Client: Which surface of the target does the binder cover?

Consultant: It lies across one face of a beta sheet and reaches a nearby loop. The target is a putative redox protein from Clostridia, annotated as a regulator of disulfide bond formation. Every structure and binding outcome here comes from computation, not measurement.

Client: The target sequence is: MRITVKHAGGMAFEGMGHSGESVKISSSTAVSEHLGASPMELVLMGVAGCSGIDIVSILEKMRVNYEKFEIYVDGQRAEEHPKVFTDIQVVYQFWGNDLPEEKISRAIELSFNKYCSVIHTVNKVAQVSYKYEVHSQNS

The starting design, an 80-residue minibinder, is: SLRARIRRLQRVLARLRDEYSGLKISSGVNNRAAAKPGLSKKEQKRYARYRRWYLRSMAEVRANIGIVIRRIQAVRRALQ

The predicted pose of the binder on its target:
């Protein structure tokens, strides 16, 4: 696997993957007008995206239909440089009607414990855990 | 232009509000998990650490929302 990241002026970079789609990368400040994701945000996005793709694929095979699926990823960093992630918590959120919680839980467990290569890459240096909630609408 | 700056600040504000909402949801999930019986001492310490982290993170995002709102208001006054 190869990617290219090119400097785009100031603190901005642009990354390109196999798809040809670009990703803007910049330094992070809470009120910055920079529009790119920070490098550490991209690590957390990788955690969410990798596991999310697994879960969608597994749930499709299980014929589970949901209306909305969101993933929150919260990472705590060490105080000392290089301020690595020490703890990462992933929260999976599902909305829909009469959702089969047991199938959703199984899909999450399969991705988290077996298939998600990004989680298993980062869990060498950080404690990674998950939680999930299933919200039935208009029961 | 001033209008372009408002649009940029409005996008920042929308992102900050979404971040705050996500933190609030994750904080609630953490608090409910922490209330379950049978937790090990290690689990209790981890949930307590996340509880403090969520409180600090939500306070920081809330403060930044306030800053962005005040910036939007100032630019809108300059357009009057």
């Amino acid at each position: 696997m190869r990617i290219t990241v090119k400097h785009a002026g100031g603190m901005a970079f642009e990354g390109m993957g196999h798809s040809g789609e670009s990703v803007k990368i910049s330094s992070s400040t809470a009120v910055s007008e920079h529009l790119g994701a920070s490098p550490m945000e991209l690590v957390l996005m990788g955690v969410a995206g990798c596991s999310g793709i697994d879960i969608v694929s597994i749930l499709e095979k299980m014929r589970v239909n949901y209306e909305k699926f969101e993933i929150y990823v919260d990472g705590q960093r060490a105080e000392e440089h290089p301020k690595v992630f020490t703890d990462i918590q992933v929260v999976y959120q599902f909305w829909g009607n009469d959702l089969p919680e047991e199938k959703i839980s199984r899909a999450i467990e399969l991705s988290f414990n077996k298939y998600c290569s990004v989680i298993h890459t980062v869990n060498k240096v950080a404690q990674v855990s998950y939680k999930y909630e299933v919200h039935s609408q208009n029961s | 232009s001033l209008r372009a700056r408002i649009r940029r600040l409005q996008r920042v504000l929308a992102r900050l509000r979404d971040e705050y909402s996500g933190l609030k949801i994750s904080s609630g999930v953490n608090n409910r998990a922490a209330a379950k019986p049978g937790l090990s001492k290690k689990e209790q310490k981890r949930y307590a650490r996340y509880r403090r982290w969520y409180l600090r993170s939500m306070a920081e995002v809330r403060a930044n929302i306030g800053i962005v709102i005040r910036r939007i208001q100032a630019v809108r006054r300059a357009l009057q």

How do they fit together?

Consultant: The binder has two helices. The first meets the target's Y72, D74, V91, K131 and E133 on the sheet, and E33 in the loop. The second meets D74, Q76, D87, Q89 and their neighbours, plus V31 in the loop. Substitutions always refer to the binder, and each mutant is compared with the working design, the best so far.

Client: What would you expect from R8->N and R46->Y together?

Consultant: Expect weaker binding, likely. In the starting design, R8 forms a salt bridge with the target's E33, while R46 pairs with D87, rests against Q127 and hydrogen-bonds to S129. The mutant has no reliable predicted placement. Losing positive charges opposite acidic residues may be why, but neither substitution can be singled out.

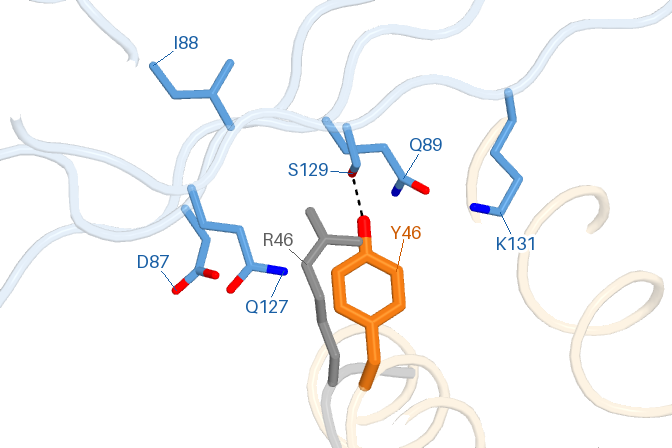
R46->Y near the target's D87, Q127 and S129, with the old side chain gray, the new one orange and target residues blue. Throughout, dashed lines are the polar contacts of just the one model drawn; the text goes by what most predictions agree on, which may be fewer bonds.

Client: Suppose we introduce S26->Y. What happens to binding?

Consultant: It is predicted to decrease. S26, on the first helix, hydrogen-bonds to the target's D74. With tyrosine, the binding arrangement becomes uncertain, perhaps because a broad, rigid ring cannot fit so close to the sheet.

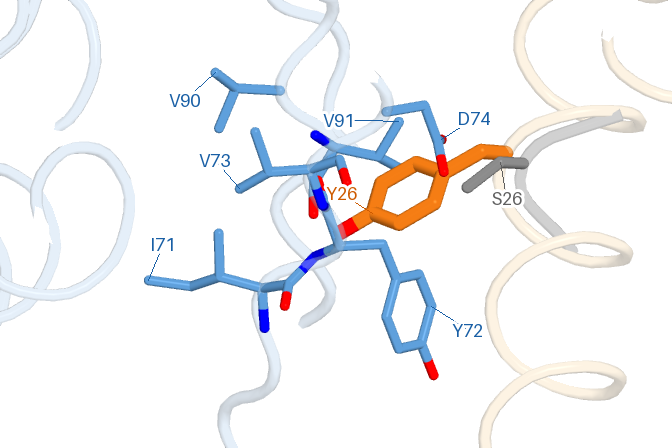
S26->Y, laid onto the earlier design's pose, with the target's Y72, V73, D74 and V91.

Client: Is S26->M predicted to bind more weakly than the working design, or more strongly?

Consultant: More strongly, by the prediction. Methionine gives up the hydrogen bond to D74 and spreads over the target's Y72, V73, D74, Q89 and V91. Its flexible, nonpolar chain probably fills space that serine leaves empty. Elsewhere, the binder's W53 gains a hydrogen bond to D74 and Y54 settles against Q89, though R46 loses its contacts. M26 joins the working design.

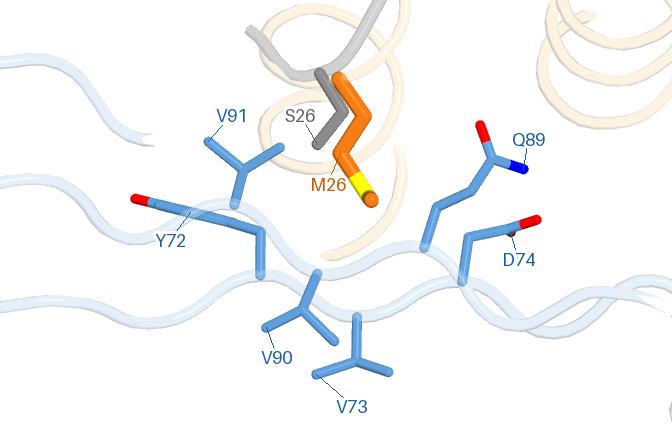
S26->M among the target's Y72, V73, D74, Q89 and V91.

Client: Is W53->H expected to bind more tightly than the working design?

Consultant: Yes, far more tightly in the prediction, so H53 is carried forward. On the second helix, tryptophan hydrogen-bonds to the target's D74 and leans on Q76. Histidine keeps both interactions and also nestles against D74, suggesting that a smaller polar ring fits better. The binder's R15 gains a hydrogen bond to the backbone of the target's A30, while A33 slips off K131.

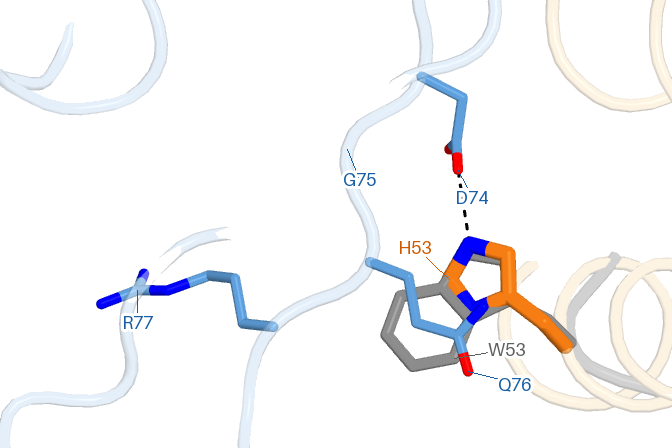
W53->H beside the target's D74 and Q76.

Client: Would ordering M26->K give me a better predicted binder than I have now?

Consultant: No, a much worse one is predicted. Methionine's packing across Y72, D74 and V91 gives way to an unresolved complex. Lysine is similarly long and flexible, but burying its charge is probably costly, even with the acidic D74 nearby.

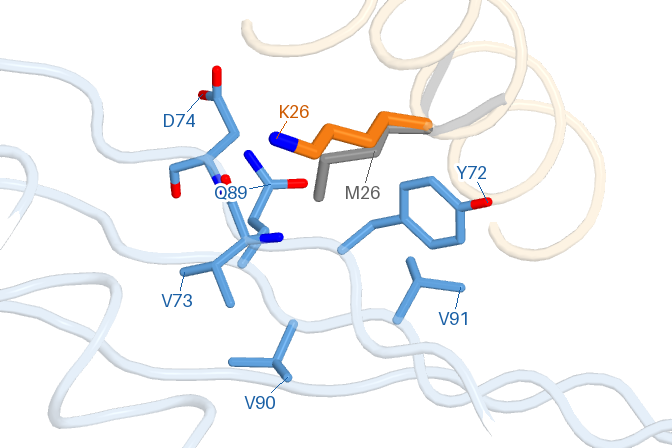
M26->K, laid onto the earlier design's pose, with the target's Y72, D74, Q89 and V91.

Client: What would you expect from V29->T?

Consultant: Expect weaker binding. V29, on the first helix, sits against the target's V91, K131 and E133. Threonine keeps those contacts and adds a hydrogen bond to E133. That bond may not repay the cost of taking a hydroxyl out of water and placing it beside the nonpolar V91.

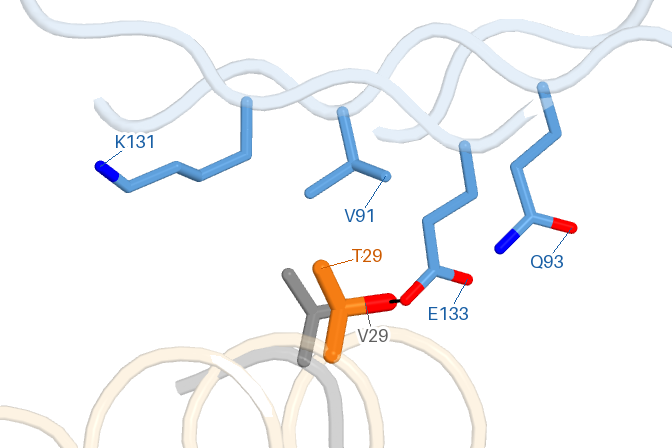
V29->T with the target's V91, K131 and E133.

Client: If M26->R goes in, what happens to binding?

Consultant: Predicted binding falls sharply. Where methionine lies snugly over Y72 and V91, arginine leaves the binder without a dependable position. As with lysine, the patch seems to reject a charged tip.

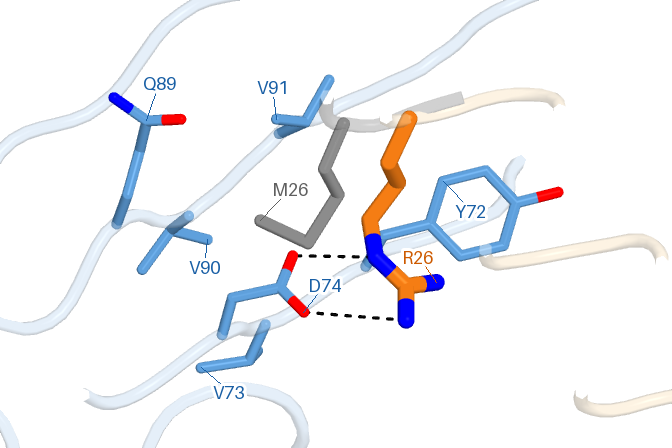
M26->R near the target's Y72, D74, Q89 and V91.

Client: Would predicted binding be weaker or stronger with R71->S?

Consultant: Weaker, as modelled. R71, late in the second helix, only grazes the target's V31, and serine makes no lasting contact. The binder's R5 and L9 also lose E33, and V12 loses V31. The long arginine may help seat this end of the binder against the loop.

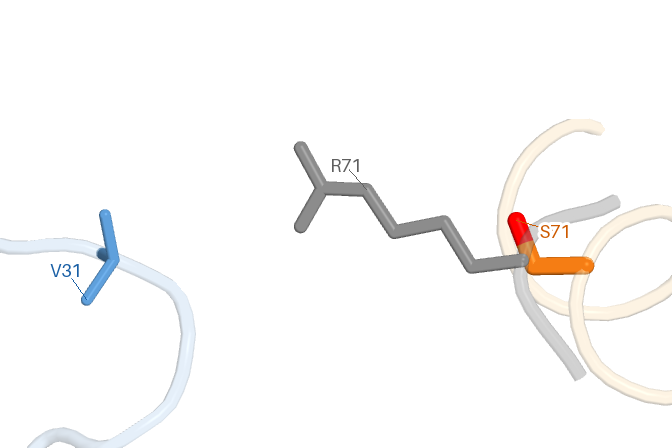
R71->S opposite the target's V31.

Client: Is the mutant with A33->S and Y47->N predicted to bind more tightly?

Consultant: Yes, tighter binding is predicted, and both substitutions enter the working design. They face the target's K131 from different helices. A33 hardly reaches it, whereas serine both packs against it and forms a hydrogen bond. Asparagine keeps the hydrogen bond Y47 makes to K131, without the ring's packing. The binder's R46 regains contact with S129, while R5, R8 and L9 let go of E33. Small polar partners plausibly suit the lysine's charged tip, but the credit belongs to the pair.

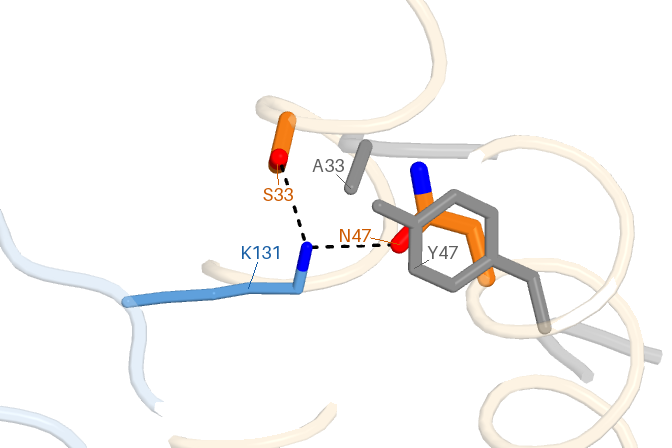
A33->S and Y47->N around the target's K131.

Client: Would ordering M26->N be expected to get me a better binder?

Consultant: No, the prediction is far worse. Methionine covers the target's Y72, V73, D74 and V91, while asparagine reaches only V91. It appears too short and polar for this patch, and a new hydrogen bond from the binder's Y50 to the backbone of I88 does not make up the difference.

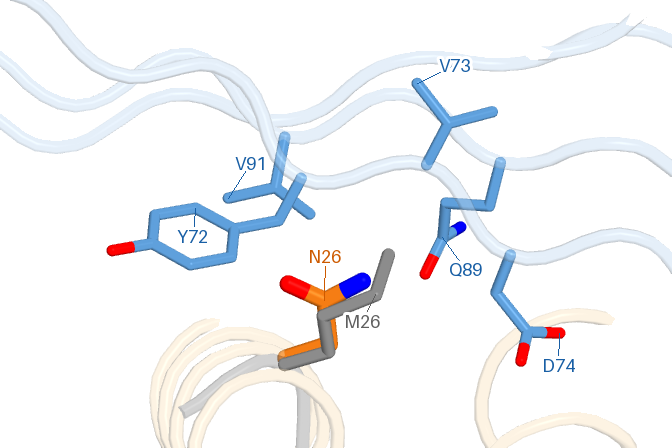
M26->N with the target's Y72, V73, D74 and V91.

Client: What would you expect from M26->D?

Consultant: Expect much weaker binding. Methionine's broad contact is given up, and no convincing complex emerges. Aspartate is short and would put a negative charge beside the target's D74, so poor filling and repulsion probably both contribute.

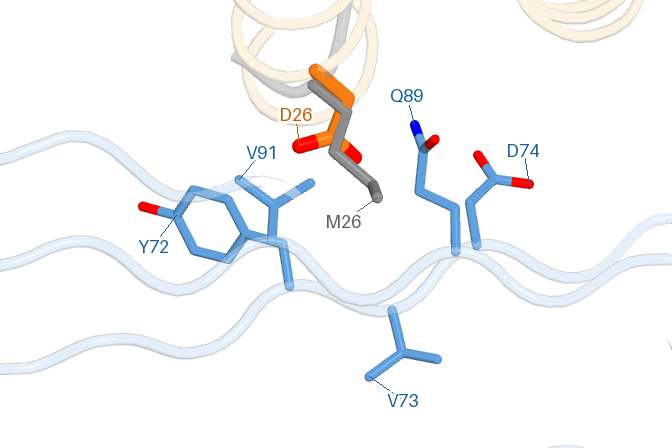
M26->D near the target's Y72, D74 and V91.

Client: Say we introduce Y54->E. What happens to binding?

Consultant: It drops steeply in the prediction. Y54, on the second helix, rests on the target's D74 and hydrogen-bonds to Q89. Glutamate holds on to neither, plausibly because it lacks the ring and is repelled by D74. The binder's S33 and N47 lose their bonds to K131, and R46 leaves S129, although contacts with the target's E33 return.

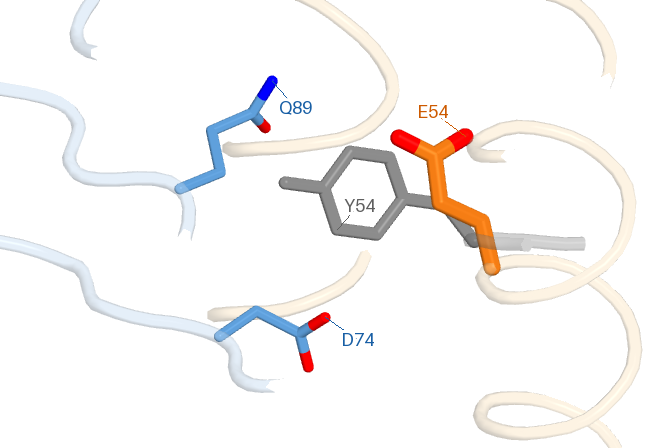
Y54->E beside the target's D74 and Q89.

Client: Would Y50->W with V75->A be expected to bind more weakly or more strongly?

Consultant: More weakly, according to the prediction. Both lie on the second helix. Y50 sits against the target's Q89, and tryptophan extends that contact to D74, G75, Q76, D87 and I88. Neither valine nor alanine at 75 consistently touches the target. The contacts don't explain the decline, and either substitution could be responsible.

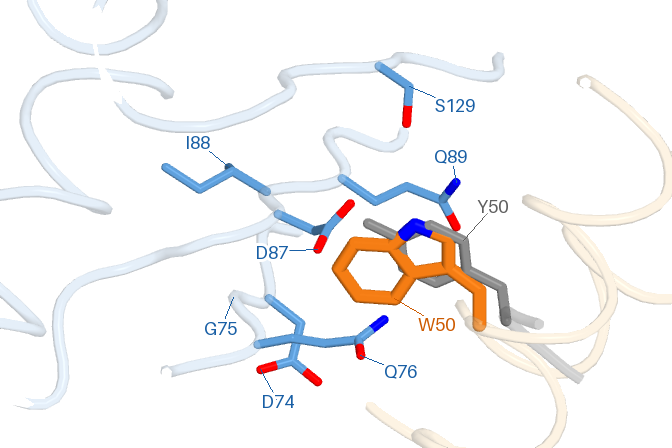
Y50->W with the target's D74, G75, Q76, D87, I88 and Q89.

Client: Is L23->P predicted to bind more tightly than the working design?

Consultant: No, far less tightly, as modelled. L23 merely brushes the target's D74, yet the proline mutant finds no settled position. Proline lacks a backbone NH and tends to kink helices, so it probably distorts the stretch carrying M26.

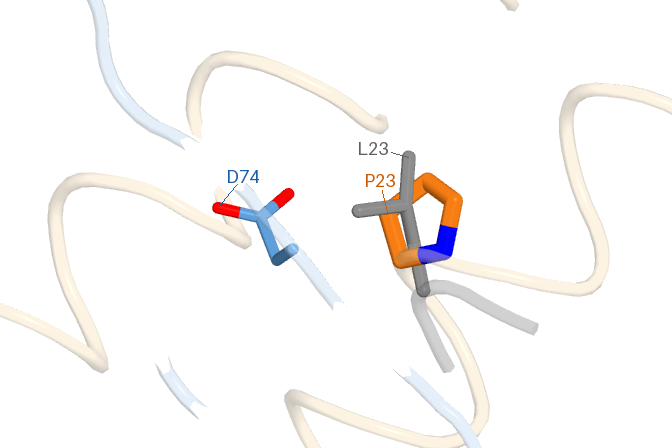
L23->P near the target's D74.

Client: Would ordering V29->A give me a better predicted binder?

Consultant: No, an equivalent one is predicted, so V29 stays. Alanine still touches the target's V91 and E133 but loses K131, while the binder's I25 picks up Q93. Alongside threonine, this suggests that staying nonpolar matters more here than valine's extra bulk.

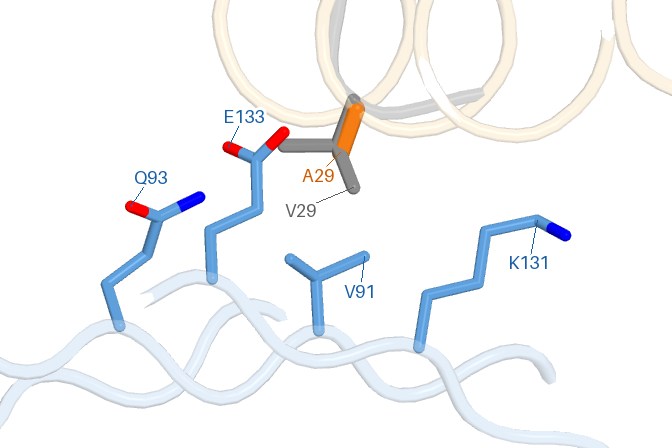
V29->A with the target's V91, Q93, K131 and E133.

Client: What would you expect from H53->F?

Consultant: Expect far weaker binding. Phenylalanine still lies against the target's D74 but loses histidine's hydrogen bond to it and the contact with Q76. The binder's Y50 gains contacts with Q76 and D87, without rescuing the mutant. Tryptophan and histidine both have a ring NH to offer D74, and phenylalanine's lack of one probably matters.

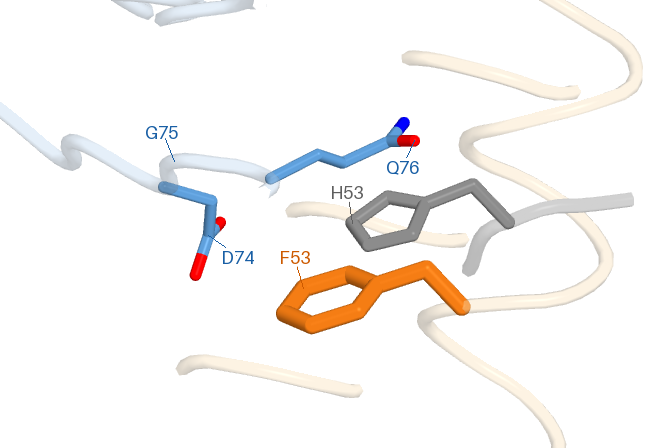
H53->F beside the target's D74 and Q76.

Client: Which design comes out best overall?

Consultant: The one carrying S26->M, W53->H, A33->S and Y47->N. It has a confidently modelled interface and is predicted to bind far better than the start. Its sequence is: SLRARIRRLQRVLARLRDEYSGLKIMSGVNNRSAAKPGLSKKEQKRNARYRRHYLRSMAEVRANIGIVIRRIQAVRRALQ

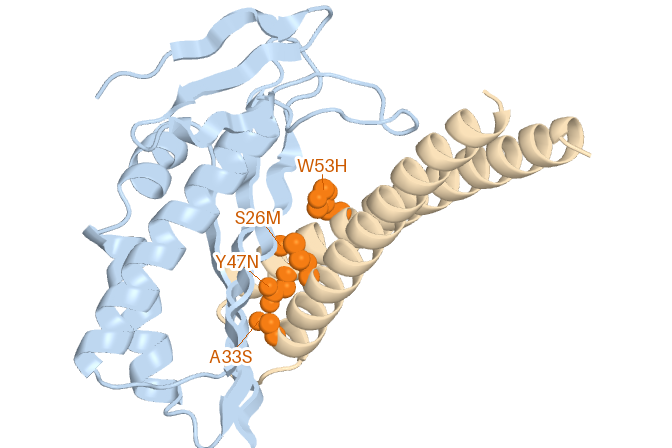
The final complex, with the target pale blue, the binder pale orange and side chains that differ from the start as orange spheres.

Client: So what does this target want from a binder?

Consultant: The predictions favor a long, flexible, nonpolar side chain at binder position 26, with methionine covering the target's Y72, V73, D74 and V91. At 53 they favor a compact ring that can hydrogen-bond to D74, and at 54 a tyrosine spanning D74 and Q89. Position 29 does best small and nonpolar, as valine or alanine. Serine at 33 and asparagine at 47 are favored as a pair around K131. Around these, the best design keeps R32 paired with the target's E133, R49 with D87, and R71 against V31.

They disfavor charged, short polar or bulky aromatic residues at 26, threonine at 29, phenylalanine at 53, glutamate at 54, serine at 71 and proline at 23 within the helix. An extra hydrogen bond or a wider footprint does not by itself mean better predicted binding.